Substitutions in a minibinder against an HMA domain

The target is an HMA domain-containing protein from Bacillales.

Target sequence: MKKAALQIEGMSCELCVMSIESALRELGSKGSADLASGTVTVEYDESQQSLEKIKEAIEEHGYKVLQS

Starting binder sequence: SPEDAEAVLAAVDVLVAFYKGRSRAIIEILDKVARGVRAGEPYEQYLQVLINLYGAAIKRIDRSSERGSPEYRELKREAERRLRELKRIARRLQ

The predicted pose of the binder on its target:
Amino acid sequence: MKKAALQIEGMSCELCVMSIESALRELGSKGSADLASGTVTVEYDESQQSLEKIKEAIEEHGYKVLQS
Amino acid sequence: SPEDAEAVLAAVDVLVAFYKGRSRAIIEILDKVARGVRAGEPYEQYLQVLINLYGAAIKRIDRSSERGSPEYRELKREAERRLRELKRIARRLQ
């Protein structure tokens, strides 16, 4: 299991948080979004999921994952 | 204003048509927005998520192999019109 923290641009509301968390849930990943810090913390199994797929899922909901 | 709330609902309808059959998660978000606006909830709390979804939809159209088709060009023009309207509303509320 791996953990990552992703900095997200455009997450400025509670429904934005809900949208991102829905994207992660549909992917089968576990994650939480924090409005105050602008971060999404994710946990994933490297054998079944990649960080790139997680970033893509978030971006398909209209958010930008910042490079870091 | 009632005119802005109607514009928000119309913008939701366009996204529902675009995402139907493509994303259940996005349709659920859109249903929540539509229900809230119809119930008289402040629509300003929904503007950013809709703006984000329009950006994603336009990007998806631009990546499509069908992006040059008349259908996709019209979808993109409509999405851009709705995005501009939502941004205009958001600026008034700042």
């Amino acid at each position: 299991m791996k953990k990552a923290a992703l900095q997200i641009e455009g997450m400025s509301c509670e429904l934005c948080v809900m949208s991102i968390e829905s994207a992660l849930r549909e992917l089968g990943s576990k994650g939480s979004a924090d409005l105050a810090s602008g971060t999404v913390t994710v946990e994933y199994d490297e054998s079944q999921q990649s960080l790139e797929k997680i970033k893509e899922a978030i971006e398909e909901h209209g958010y930008k994952v910042l490079q870091s | 204003s009632p005119e802005d709330a109607e514009a928000v609902l119309a913008a939701v309808d366009v996204l529902v048509a675009f995402y139907k059959g493509r994303s259940r998660a996005i349709i659920e978000i859109l249903d929540k927005v539509a229900r809230g606006v119809r119930a008289g909830e402040p629509y300003e709390q929904y503007l950013q998520v809709l703006i984000n979804l329009y950006g994603a939809a336009i990007k998806r159209i631009d990546r499509s192999s069908e992006r040059g088709s008349p259908e996709y060009r019209e979808l993109k023009r409509e999405a851009e019109r709705r995005l501009r309207e939502l941004k205009r509303i958001a600026r008034r509320l700042q």

Every structure and outcome here is a model's computed picture of the interface, and none comes from an experiment.

1. What does E3A+V8I, in the binder's first helix, do to the starting design? The variant is predicted to bind better and becomes the parent, the design on which further steps build. Neither position keeps hold of the target before or after, so any effect is presumably indirect. Elsewhere, binder A25 meets target E26, and binder Q45 meets target C13 and hydrogen-bonds to the backbone of target L15, while binder I29 leaves target M18.

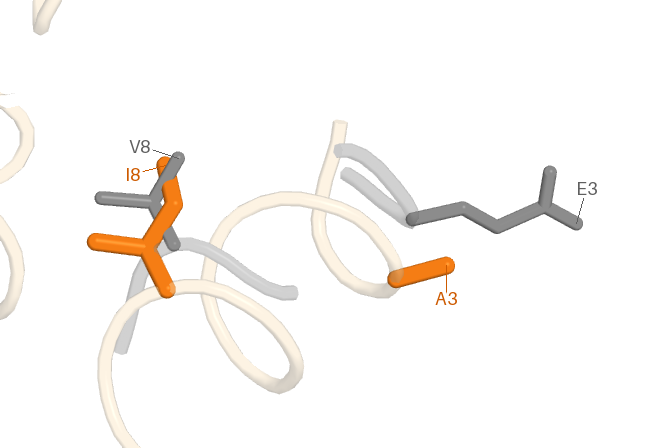
E3A+V8I, with old side chains gray and new ones orange; target residues, blue in other close-ups, are too distant to appear. Dashes in these pictures mark polar contacts in a single prediction; only those that persist from model to model count as bonds in the text.

2. How does A25S+Q45A fare? It performs about like the parent in silico and is not kept. In helix 2, the serine adds hydrogen bonds to target E26 and H61. In helix 3, the alanine gives up the bond to target L15's backbone, and binder N52 loses its bond to target Y63. Gains and losses may cancel.

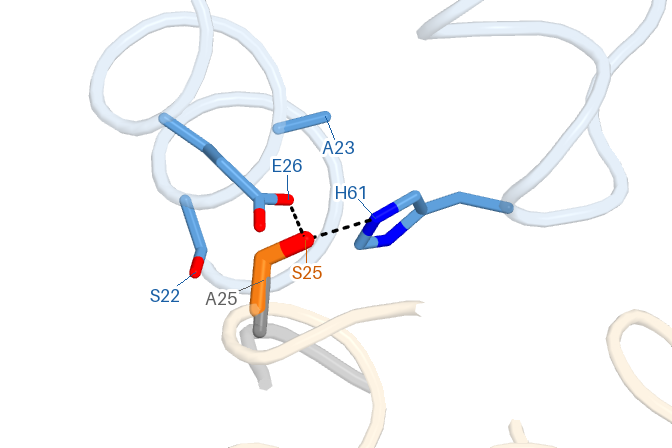
A25S beside target S22, A23, E26 and H61.

3. What follows when Y46A removes an aromatic ring from helix 3? The design outperforms the parent in silico and replaces it. The tyrosine rests against target L15, which the alanine only grazes. Lost contact does not explain a gain, though the ring may have been crowding the leucine.

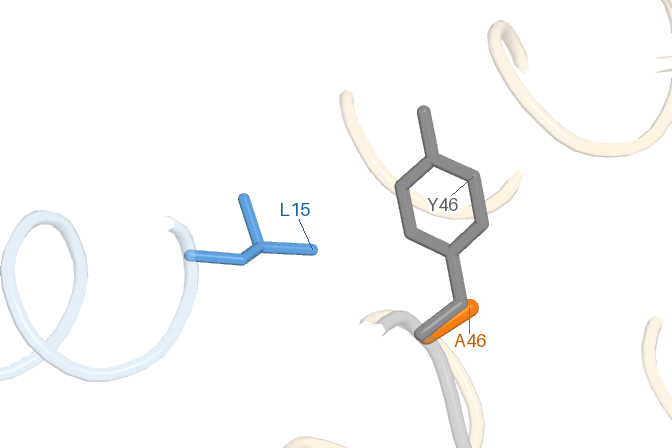
Y46A beside target L15.

4. What about K32E+V49L? By the model, binding is far less likely, so the parent stays. In helix 2, the lysine lies along target L15 and M18, which the shorter glutamate hardly reaches. In helix 3, the leucine keeps valine's contact with target L15 but loses C16. Binder Q48 also leaves that cysteine, and binder N52 loses its hydrogen bond to target Y63. Either substitution could be responsible.

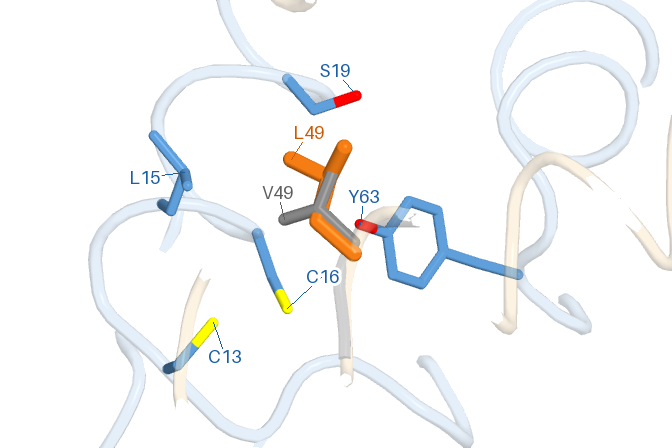
V49L among target C13, L15, C16, S19 and Y63.

5. How does helix 3 respond to Q45M+N52I+A56L? The variant is predicted to bind far worse, and the model cannot place it reliably. In the parent, binder Q45 hydrogen-bonds to target L15's backbone, and binder N52 to target Y63 and the backbone of G10. Methionine and isoleucine side chains cannot make those bonds, while leucine adds bulk where binder A56 skims target E59 through G62. Any of these could contribute.

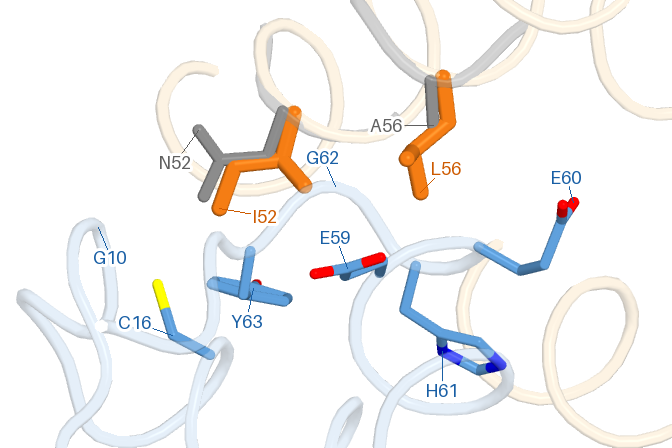
N52I+A56L laid onto the parent's pose, near target G10, C16 and E59 through Y63.

6. What happens at the rim with Y19N+S23D? This pair underperforms in silico and is dropped. Binder Y19, in helix 1, brushes target E60, whereas asparagine finds no lasting partner. Binder S23, in a loop, lightly touches target E26 and H61, and aspartate retains only the latter. A negative charge near these glutamates may be unwelcome, but such faint contacts settle little.

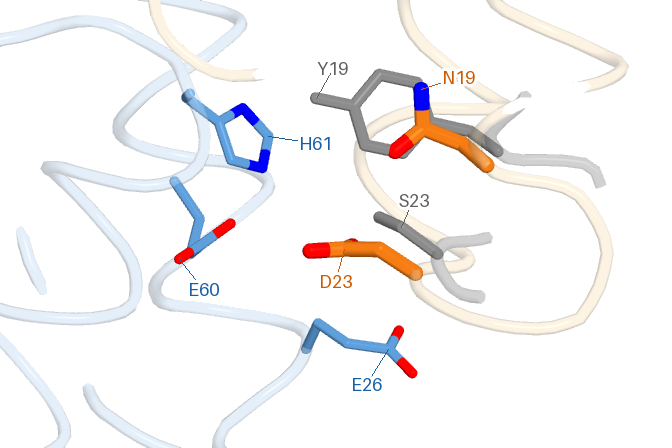
Y19N+S23D with target E26, E60 and H61.

7. Where does A25G+V49A lead? Predicted binding is far worse, and the parent stands. Glycine preserves the backbone hydrogen bond to target E26 but loses alanine's fit against target S22 and E26. The new A49 holds target L15 without reaching C16, which binder Q48 also loses. Thinner packing on both helices is a plausible cause, as is glycine's tendency to loosen a helix.

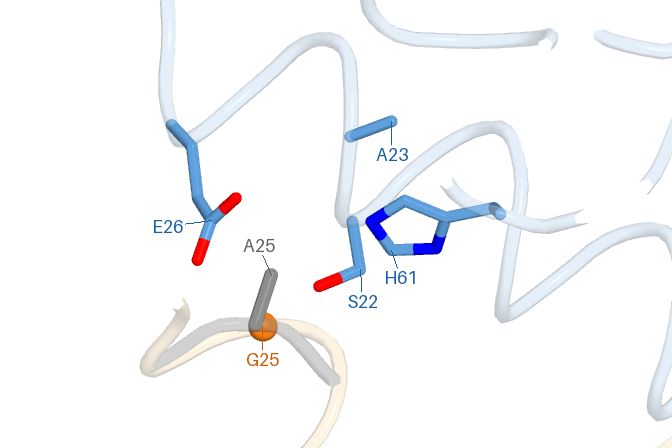
A25G beside target S22, A23, E26 and H61.

8. What comes of A25S+I29V+K59R? The model finds this design more likely to bind, and it becomes the parent. Binder S25 gains a backbone hydrogen bond with target S22 and a hydrogen bond to target H61. The valine keeps isoleucine's contact with target S19 and adds M18, while the arginine just reaches target E59 and G62. Binder E28 now hydrogen-bonds to target S22 and forms a salt bridge with target R25, and binder A56 settles against target E60. Helix 2 seems to sit more snugly, though no single substitution can take the credit.

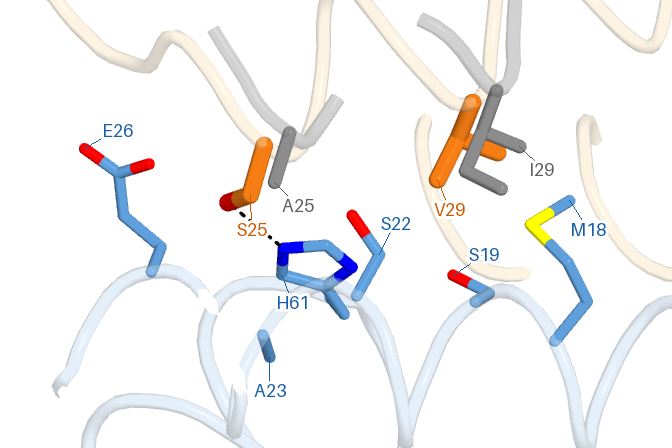
A25S+I29V with target M18, S19, S22, A23, E26 and H61.

9. How does the target receive I26E+R60A+R63H? The variant underperforms by a wide margin in silico. Binder R60 and R63, in helix 3, form salt bridges with target E60, and neither replacement maintains any contact. The new glutamate still lies against target H61, as isoleucine does, but brings its negative charge close to target E60. Attraction appears to have been traded for repulsion.

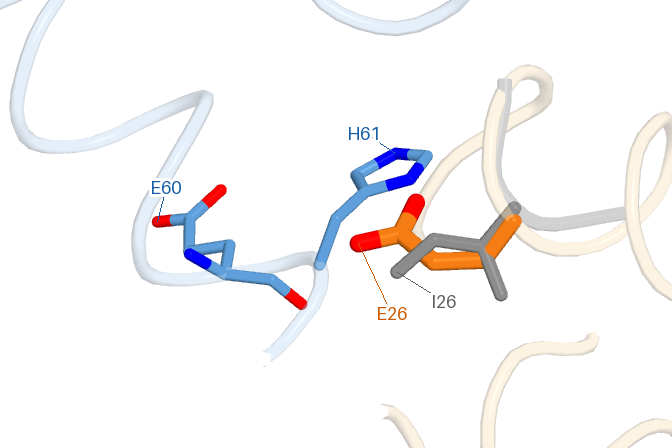
I26E beside target E60 and H61.

10. What is the effect of L53A+A56G+R91A? It is predicted to bind worse and is set aside. Binder L53 leans on target H61 and binder A56 on target E60, and both contacts fade with the smaller residues. Position 91, in helix 4, has no lasting contact either way. Binder R59 gains a salt bridge with target E59, but binder E28 and R63 lose theirs, so the cost may involve both packing and charge.

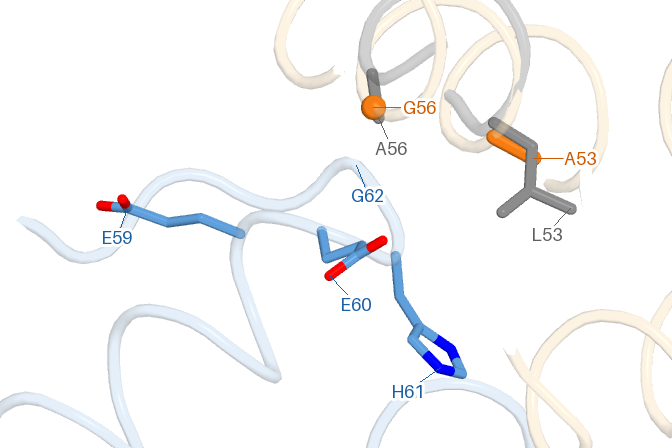
L53A+A56G with target E59, E60, H61 and G62.

11. What does R63M do alone? Predicted binding is essentially unchanged, and the parent is retained. The uncharged methionine loses the salt bridge with target E60 and finds nothing in its place. That bridge therefore looks dispensable, perhaps because binder R60 still pairs with the same glutamate.

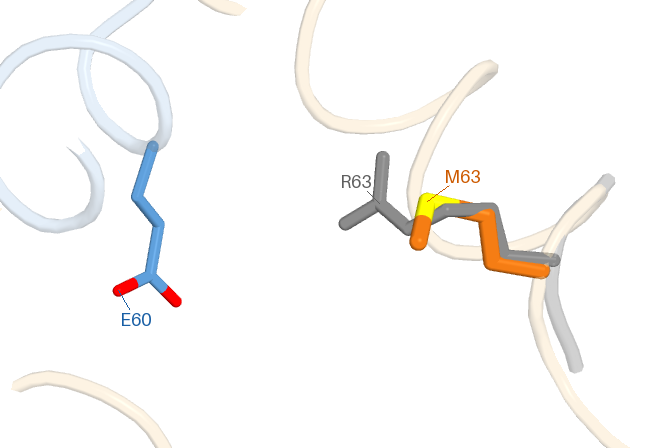
R63M near target E60.

12. Where does S25R+N52F leave the design? It is far less likely to bind, by the model, which settles on no dependable arrangement of the complex. Binder S25 fits among target S22, E26 and H61, while binder N52 lies against target G62 and Y63 and bonds to the backbone of G10. Both replacements are much larger, and phenylalanine lacks asparagine's bonding amide, so crowding or lost bonds at either site could be to blame.

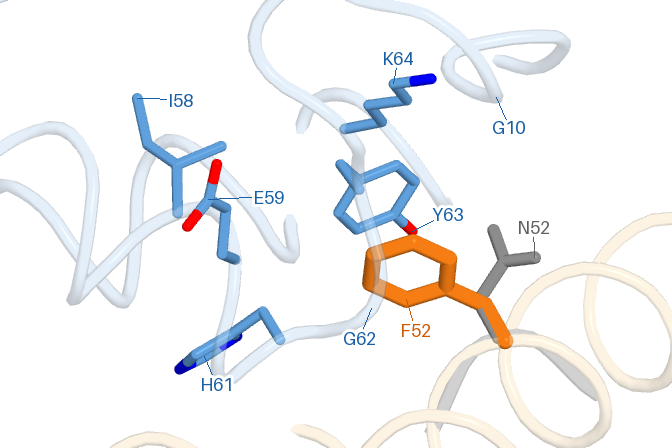
N52F laid onto the parent's pose, with nearby target residues including G10, H61, G62 and Y63.

13. And if the substitution is R60K? The variant runs level with the parent in silico and is not adopted. Lysine makes the salt bridge with target E60 just as arginine does, suggesting that either long, positive side chain can serve here.

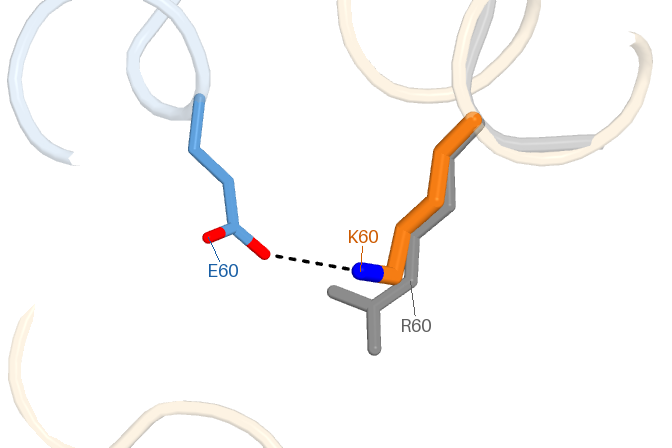
R60K near target E60.

14. How does V29L+A56Y turn out? It is predicted to bind much worse. The leucine keeps target S19 but exchanges M18 for L15, and the tyrosine covers target E59 as well as E60. New hydrogen bonds form with target E26, while binder S25 and E28 lose theirs to target S22, and the salt bridge to target R25 breaks. Added bulk at either position may shift helix 2 from its seat.

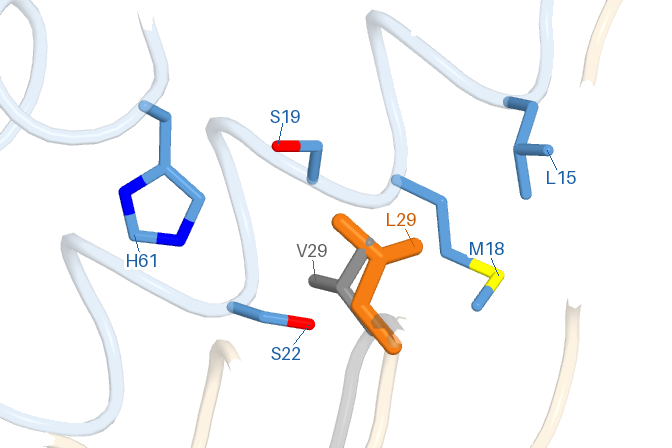
V29L among target L15, M18, S19, S22 and H61.

15. What does the model make of I26L+V29D+Q45I? It finds binding far less likely and offers no trustworthy placement. Aspartate puts a charge where valine meets target M18 and S19, and burying a charge is generally costly. Isoleucine cannot reproduce glutamine's bond to target L15's backbone, and leucine changes the shape presented to target H61. This step cannot separate those effects.

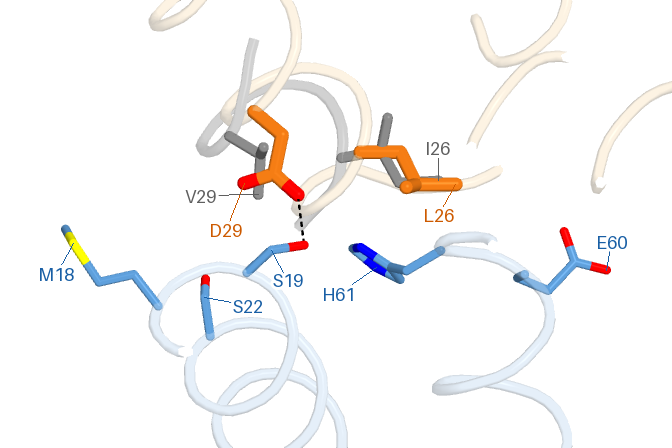
I26L+V29D laid onto the parent's pose, near target M18, S19, S22, E60 and H61.

16. What changes with R24L, early in helix 2? The design is about as likely to bind as before, by the model, so the parent remains. Arginine and leucine alike only graze target E26, which may be why removing the charge matters so little.

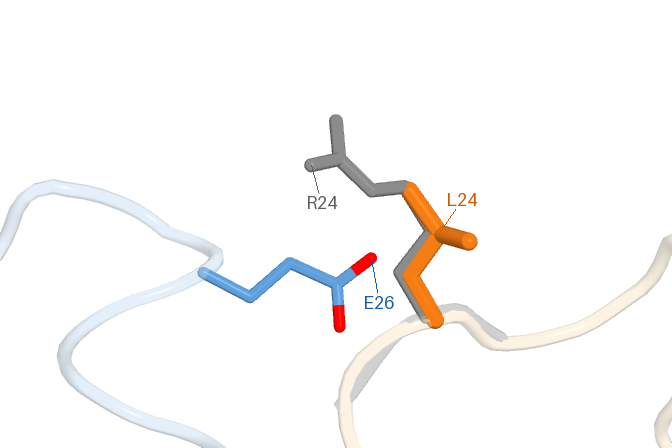
R24L near target E26.

17. How does A56V+R63K compare with the parent? It underperforms heavily in silico. Valine still contacts target E60, but lysine loses the salt bridge to it, and binder N52 loses both its bond to target G10's backbone and its contact with target Y63. Since step 11 gives up the same bridge harmlessly, suspicion falls on the branched valine, which may dislodge the asparagine a helical turn away.

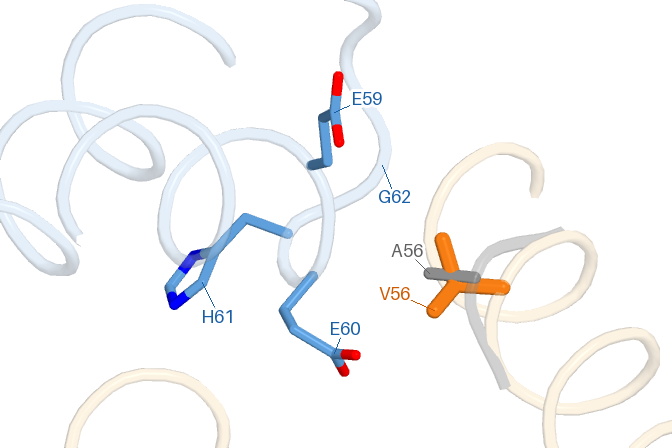
A56V with target E59, E60, H61 and G62.

18. What does V49L do by itself? It is predicted to bind worse and is not kept. As in step 4, leucine holds target L15 but loses C16. Across the interface, binder S25 and E28 lose hydrogen bonds to target S22, and the salt bridge to target R25 disappears. The longer side chain apparently disturbs the fit well beyond its own site.

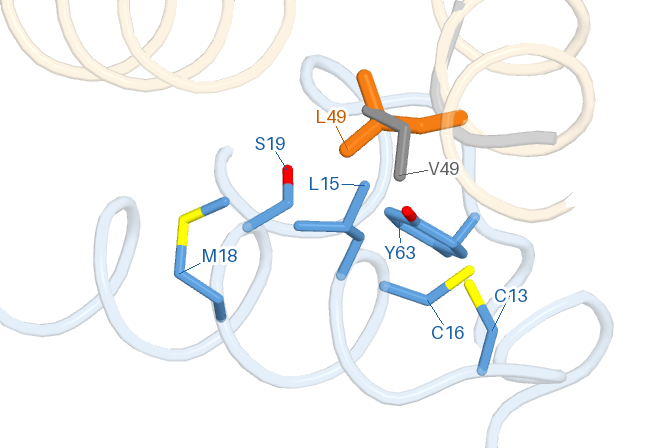
V49L among target C13, L15, C16, M18, S19 and Y63.

19. What results from R24Y+I26S+Q45H? The variant is much less likely to bind, by the model. Serine scarcely reaches target H61, where isoleucine sits closely. Histidine stays against target C13 and L15 but lacks glutamine's bond to the backbone. Binder Q48 also leaves target C16, and bonds to target G10 and S22 are lost. New hydrogen bonds from binder Y24 and S25 to target E26 seem unable to compensate.

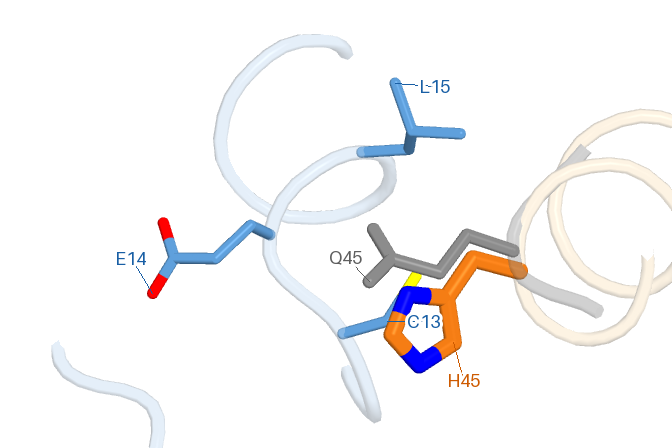
Q45H beside target C13, E14 and L15.

The best design is the parent from step 8, which carries E3A+V8I+A25S+I29V+Y46A+K59R. It is predicted to bind far better than the starting design, and the model is confident of its interface.

Final binder sequence: SPADAEAILAAVDVLVAFYKGRSRSIIEVLDKVARGVRAGEPYEQALQVLINLYGAAIRRIDRSSERGSPEYRELKREAERRLRELKRIARRLQ

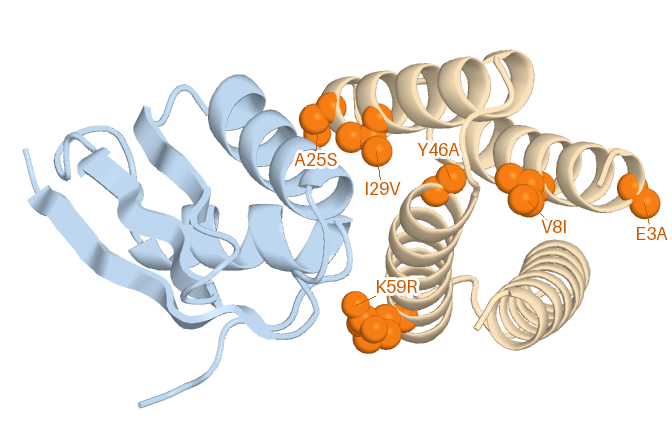
The final complex, with the target pale blue, the binder pale orange and side chains that differ from the start as orange spheres.

The predictions favor a close fit of binder helices 2 and 3, built around compact side chains. On helix 2, that means serine or alanine at 25 against target S22 and E26, isoleucine at 26 against target H61, and valine at 29 against target M18 and S19. Binder E28 pairs with target R25, and the long chain of binder K32 covers target L15 and M18.

On helix 3, they favor the amides of binder Q45 and N52, which bond to the target backbone at L15 and G10. Alanine is preferred to tyrosine at 46, and valine to leucine at 49, where it joins binder Q48 against target C16. Binder L53 supplies a nonpolar surface for target H61, while target E60 is met by a small alanine at 56 and by arginine or lysine at 60. The arginines at binder positions 24 and 63 each appear replaceable.

The predictions argue against added bulk at binder positions 25, 29, 49 and 56, against glycine at 25 or 56, and against trimming 26, 49 or 53. They also disfavor nonpolar replacements for binder N52 and acidic residues facing target E60 or the patch around target L15 and M18. Apart from V49L, these cautions rest on substitutions made in combination, so each position's share remains an inference.